Redesigning a minibinder for a Nocardia CSD domain-containing protein

The target is a CSD domain-containing protein from Nocardia.

Target sequence: MPVDDKLPGWQRGQVTWFNAEKGFGYLTSASGDAVFVDYRTIDMPGYKTLSPGQTVVFTVTHTSGGPEATQVLPYPHAGDES

Starting binder sequence: SLSLREIMRFFLHFINRVGGITAEAQAEVAARKIKTRADAIELIRDFLERNAGNLSEEDAEELRRFIRENAQ

Computed backbone of the complex, before any changes:
Amino acid sequence: MPVDDKLPGWQRGQVTWFNAEKGFGYLTSASGDAVFVDYRTIDMPGYKTLSPGQTVVFTVTHTSGGPEATQVLPYPHAGDES
Amino acid sequence: SLSLREIMRFFLHFINRVGGITAEAQAEVAARKIKTRADAIELIRDFLERNAGNLSEEDAEELRRFIRENAQ
Repeated sequence: MPVDDKLPGWQRGQVTWFNAEKGFGYLTSASGDAVFVDYRTIDMPGYKTLSPGQTVVFTVTHTSGGPEATQVLPYPHAGDES
Repeated sequence: SLSLREIMRFFLHFINRVGGITAEAQAEVAARKIKTRADAIELIRDFLERNAGNLSEEDAEELRRFIRENAQ
């Protein structure tokens, strides 16, 4: 059971599509909602990109237009896993 | 004229608002590998054609207007 999707405000989802040249895409939350993702919210080293089918954990805000990710982490992510 | 980013943002928020058909729309977006403005407009046009009967009159007209304004 991953710790990250148990943190307050964090959810698990999957990337539905991502355009790496344009730096945006969307993911599908576990509840089935489409959530817009801008590359600037992707918390990873190097070039910010995601792949279709990739599992992520994310936080969301509700804009006047709809839900948008505020922070996205690849899951499981490399690095300081304990 | 809106960019690809703005067109896709609009559509994704639209399908969340209307509900009931969101999973179908998400699967269609995933299958199409959208790369250009024209791809996105075609997606929305095909979605409207398939789903007009499942949309309120107001929602269907919103898509028709959006397509009209951004198809050029």

All structures and outcomes described here are computed predictions, not experimental measurements.

The first step is L12E, in the binder's first helix. The binder with this replacement is predicted to fall far short of the starting design. L12 rests against target Y26 and A34, whereas the glutamate variant cannot be placed reliably on the target. A likely reason is the cost of burying a charge against these largely nonpolar side chains.

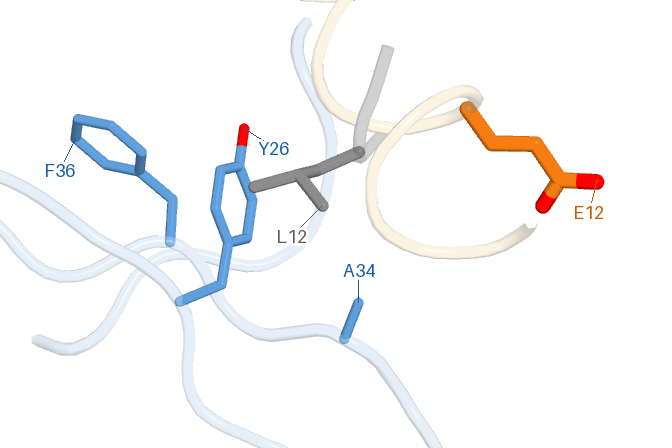
L12E near target Y26, A34 and F36, with the old side chain in gray, the new one in orange and target residues in blue. Dashes in these pictures mark polar contacts in a single prediction; a bond that most other predictions lack is treated as absent in the text.

I21V, in a binder loop, greatly improves predicted binding and is carried forward. Neither side chain keeps a consistent contact with the target, so the effect is presumably indirect. Elsewhere, binder M8 gains packing and a backbone hydrogen bond with target Y26, and binder L12 reaches target V35. Binder Q26 gives up its packing against target T28 and its hydrogen bond to the G32 backbone.

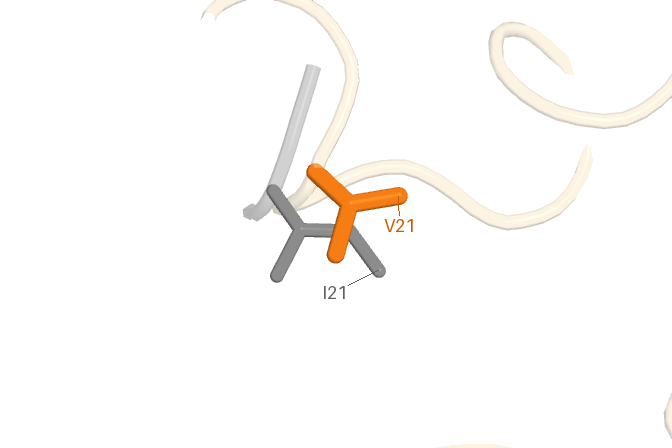
I21V, with no target residue close enough to be drawn.

Against the target, the R5W/H13Y variant is predicted to perform far worse than the best design so far. In the first helix, R5 lies across target F24 and F36 and forms a salt bridge with D38, while H13 meets target G65 and G66 and hydrogen-bonds to E68. The bulky aromatic pair yields no dependable model of the complex, and the two effects cannot be separated.

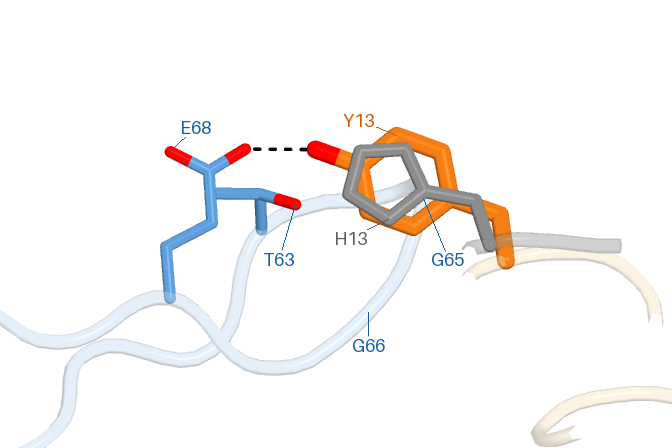
H13Y near target T63, G65, G66 and E68.

The binder with R9I/V29F is expected to bind less avidly than the best design so far. In the first helix, I9 keeps the arginine's contact with target F36 and adds F24, but loses the salt bridge to E68. In the second helix, V29 sits against target W17 and Y26, whereas F29 finds no lasting partner, perhaps because the ring is too large. The binder shifts, and among other changes its M8 leaves target W17.

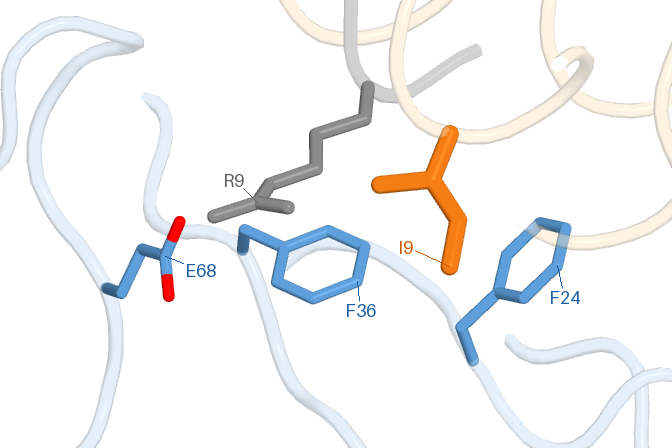
R9I near target F24, F36 and E68.

Under R9T, the interface is predicted to become much weaker. No convincing bound arrangement emerges for this variant. Threonine is short and uncharged, so it probably cannot reproduce the way arginine covers target F36 while pairing with E68.

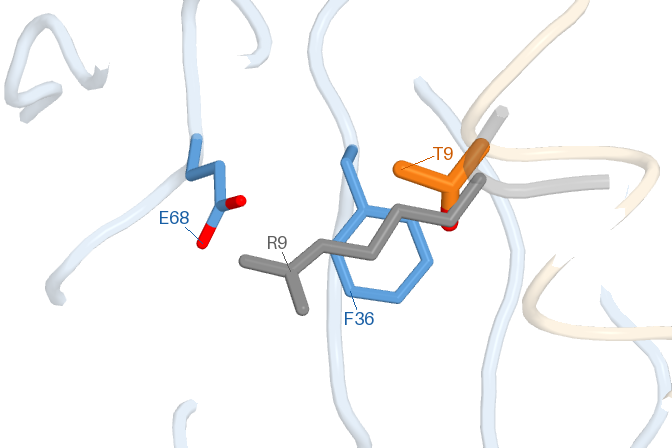
R9T near target F36 and E68.

The binder with L4Y/R5A is predicted to underperform the best design so far by a wide margin. Near the start of the first helix, L4 and R5 both lean on target F24, and R5 also engages target F36 and D38. The variant has no reliable placement. Alanine removes most of the arginine side chain, a plausible cause, although the larger tyrosine may contribute.

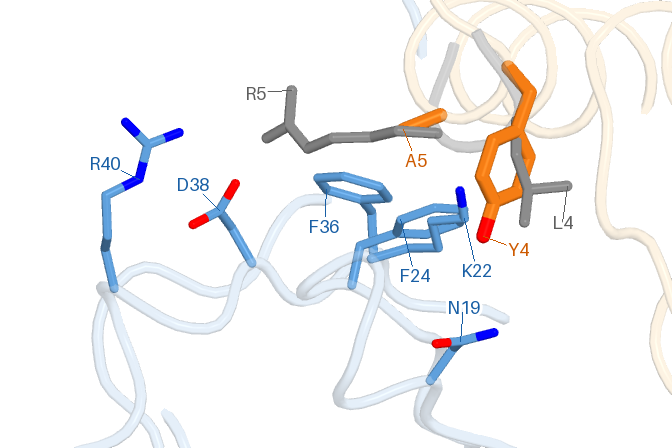
L4Y/R5A near target K22, F24, F36, D38 and R40.

R9K/V29K greatly weakens predicted binding. K9 preserves both the contact with target F36 and the salt bridge to E68, but K29 loses the valine's hold on target W17 and Y26. The binder moves, so that its M8 leaves those same rings and its A31 meets target W17. This suggests that a charge suits position 29 poorly, though neither lysine is tested alone.

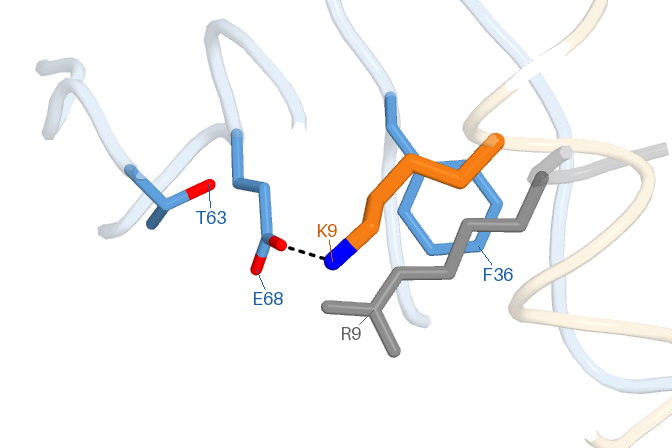
R9K near target F36, T63 and E68.

In the predictions, the M8I variant performs far worse than the best design so far. From the first helix, M8 reaches the target's aromatic cluster of W17, F24 and Y26. Isoleucine is also hydrophobic, yet it leaves the binding mode uncertain. The site seems to need the long, flexible methionine, which can follow the ring surfaces better than a side chain branched near the backbone.

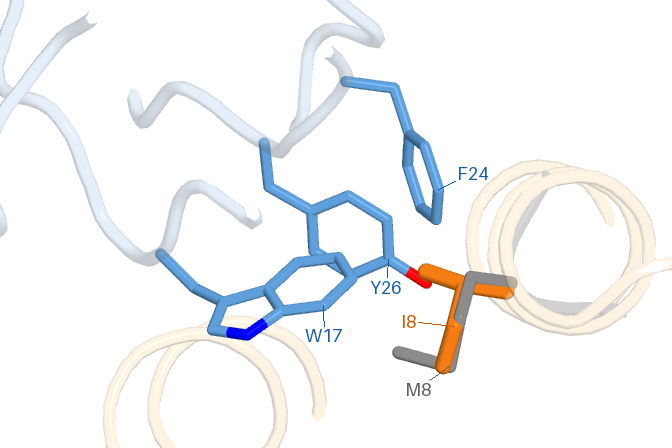
M8I laid onto the earlier design's pose, near target W17, F24 and Y26.

The binder with L4E is expected to bind much less avidly than the best design so far. E4 touches target K22 and forms a salt bridge with it, but the leucine's contact with target F24 is gone. Charged groups must shed water in order to pair, so the new bridge probably repays little of the lost hydrophobic packing.

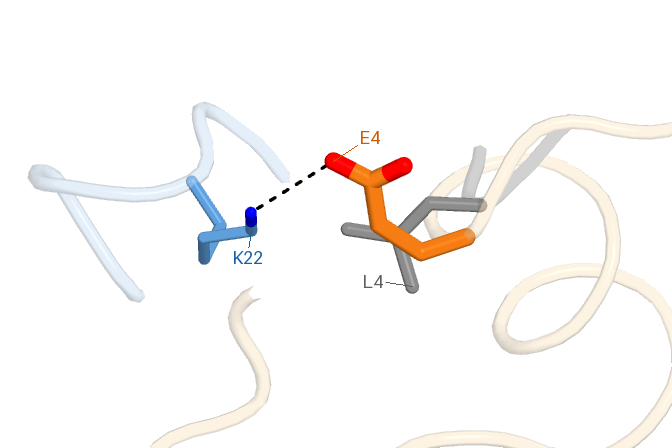
L4E near target K22, with the old binder laid onto the new pose.

Under F11Y/Q26L, the modelled interface becomes stronger, and both replacements are carried forward. In the second helix, binder Q26 hydrogen-bonds to target T16, T28 and the L27 backbone, and touches T16 and A34. L26 gives up those bonds but extends the packing to target Y26 and T28. Position 11, in the first helix, only grazes target Y26 with either ring. The contacts point to the leucine, but the paired change cannot establish that.

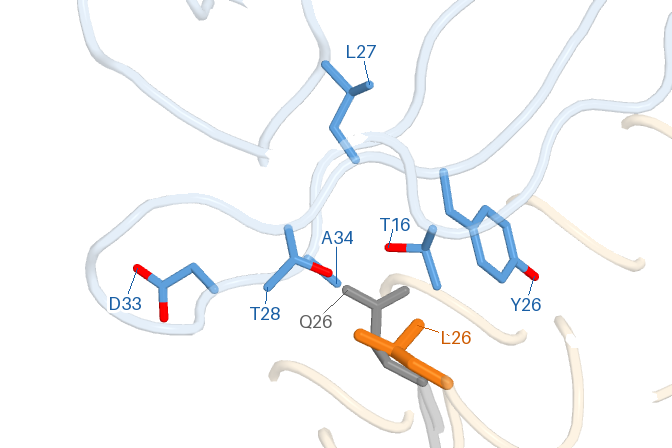
Binder Q26L near target T16, Y26, L27, T28 and A34.

The binder with N16V/I34S is predicted to trail the best design so far by a large margin. N16, in the first helix, touches target A34 and hydrogen-bonds to its backbone. The binder's loop residue I34 lies against target W17 and makes a backbone hydrogen bond to N19. The variant cannot be positioned with confidence. Valine lacks a hydrogen-bonding side chain and serine offers little nonpolar surface, so either could be responsible.

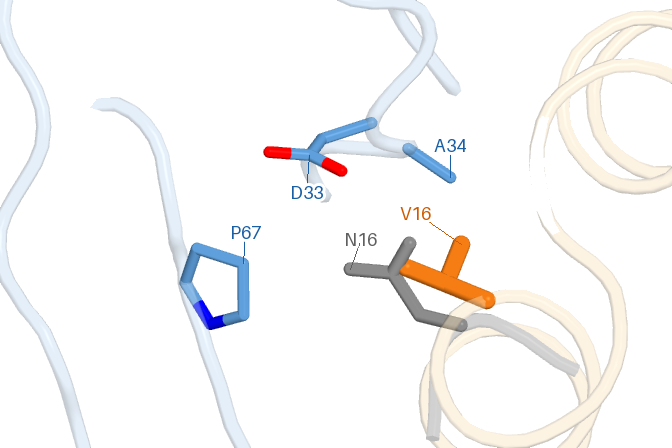
N16V laid onto the earlier design's pose, near target D33, A34 and P67.

R5L sharply weakens computed binding. Leucine still covers target F24 and F36, and binder H13 gains packing against target E68, but the salt bridge to target D38 disappears. Hydrophobic contact alone therefore appears insufficient at position 5. The arginine's pairing with D38 seems to outweigh any repulsion from the nearby target R40.

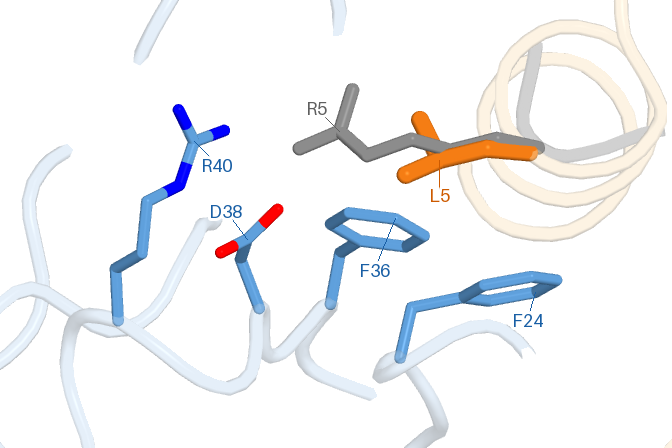
R5L near target F24, F36, D38 and R40.

Against the target, the L12A/T22R variant is predicted to perform better than the best design so far, and both replacements are kept. In the second helix, T22 only brushes target G32 and A34, whereas R22 lies along G32 and D33, forms a salt bridge with D33 and hydrogen-bonds to the backbone of S31 and G32. A12 loses the leucine's contacts with target A34, V35 and F36, but stays against Y26 and adds a backbone hydrogen bond to it. Binder Y11 and I15 now settle against target Y26 and A34, respectively. The gain may come from the new polar network, the repacking, or both.

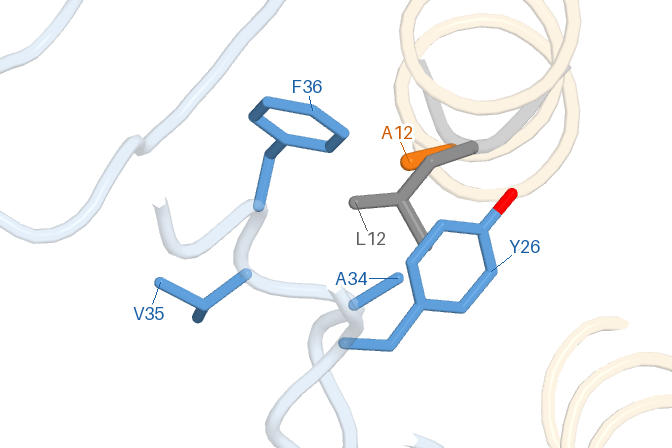
L12A near target Y26, A34, V35 and F36.

The binder with R5I/R9S is expected to bind far less avidly than the best design so far. This step removes the arginines that pair with target D38 and E68, and no trustworthy complex results. The outcome agrees with the separate losses under R5L and R9T, and suggests that these acidic residues call for long, positively charged partners.

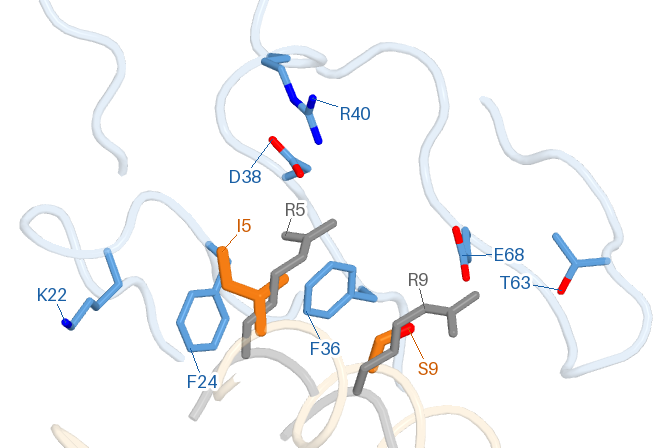
R5I/R9S near target F24, F36, D38, R40 and E68.

Under H13S/N54K, the predicted interface becomes neither stronger nor weaker, and the pair is not kept. S13 stays against target G65 and exchanges the histidine's hydrogen bond to E68 for one to the G65 backbone. Position 54, in the third helix, has no persistent target contact before or after. Binder R9 and Y11 lose their packing against target E68 and Y26, respectively, at no evident net cost.

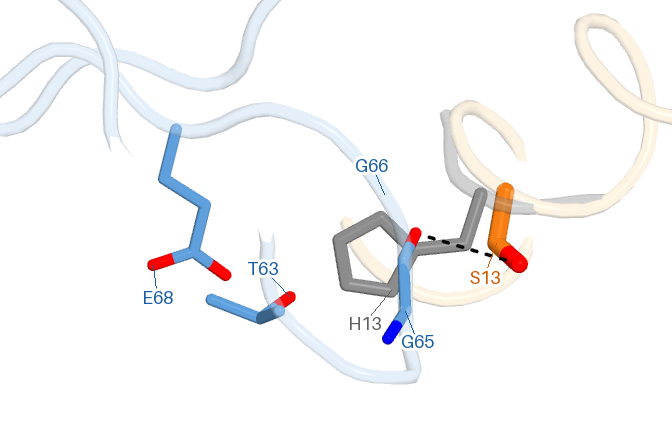
H13S near target T63, G65, G66 and E68.

H13S/D59Q has no appreciable effect on predicted binding and is also set aside. S13 makes the same exchange of hydrogen bonds. Neither aspartate nor glutamine at position 59, in the fourth helix, engages the target consistently, which may be why removing the charge matters little.

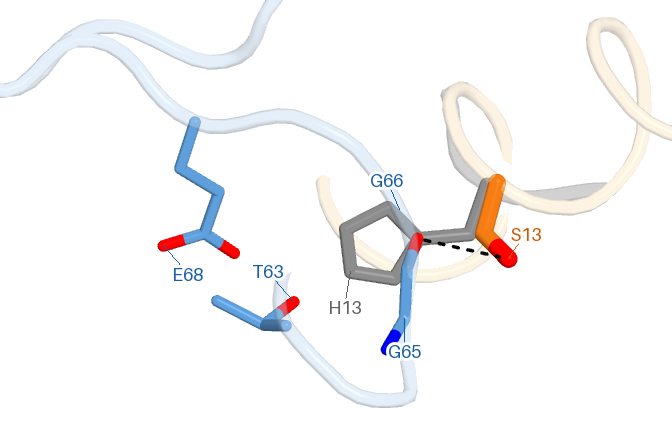
H13S, from the H13S/D59Q variant, beside target T63, G65, G66 and E68.

Against the target, the L4S variant is predicted to perform far worse than the best design so far. L4 rests on target K22 and F24, while the serine variant has no well-defined bound position. Taken with L4E, this suggests that position 4 needs enough nonpolar surface to cover the ring of target F24.

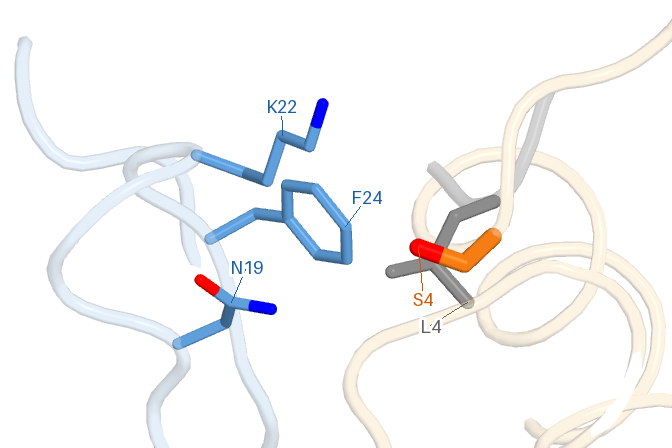
L4S laid onto the earlier design's pose, near target N19, K22 and F24.

The binder with H13S alone is expected to bind about as avidly as the best design so far, so histidine stays. Serine again bonds to the backbone of target G65, and binder R9 loses its packing against target E68. With the replacement isolated, it appears that either polar side chain serves about equally well here.

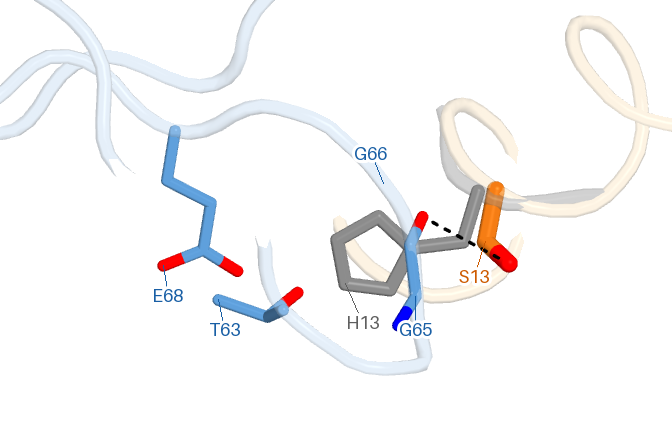
H13S on its own, near target T63, G65, G66 and E68.

The best design overall carries F11Y/L12A/I21V/T22R/Q26L. It is predicted to bind far better than the starting design, and its interface is modelled with confidence.

Final binder sequence: SLSLREIMRFYAHFINRVGGVRAEALAEVAARKIKTRADAIELIRDFLERNAGNLSEEDAEELRRFIRENAQ

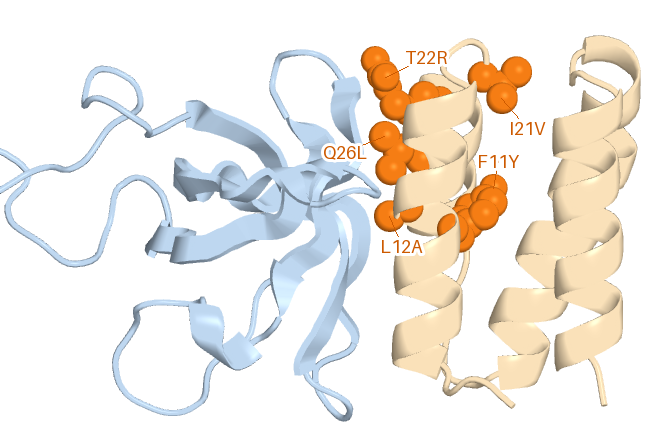
The whole final complex, with the target in pale blue, the binder in pale orange and the side chains that differ from the start as orange spheres.

The predictions favor a binder that covers the target's aromatic face, formed by W17, F24, Y26 and F36, and pairs with the acidic residues around it. The binder's first helix carries much of this interface, with leucine at position 4 against target F24 and a flexible methionine at 8 across target W17, F24 and Y26. Arginines at 5 and 9 lie on the aromatic surface while reaching target D38 and E68. Further along, position 13 accepts histidine or serine, and asparagine at 16 bonds to the backbone of target A34.

In the second helix, the favored design places arginine at 22 beside target D33, leucine at 26 over target T16, Y26, T28 and A34, and a compact valine at 29 against target W17 and Y26. The arginine is supported only together with alanine at 12, and the leucine only together with tyrosine at 11. In the loops, valine at 21 is strongly preferred to isoleucine despite making no lasting contact, and isoleucine at 34 helps cover target W17.

The predictions argue against polar or acidic side chains at binder position 4, isoleucine at 8, an acid at 12, and uncharged substitutes for the arginines at 5 and 9. Less directly, the paired steps warn against bulk or charge at 29 and against giving up N16 and I34 together. A new salt bridge seems a poor trade when it costs packing on the aromatic face.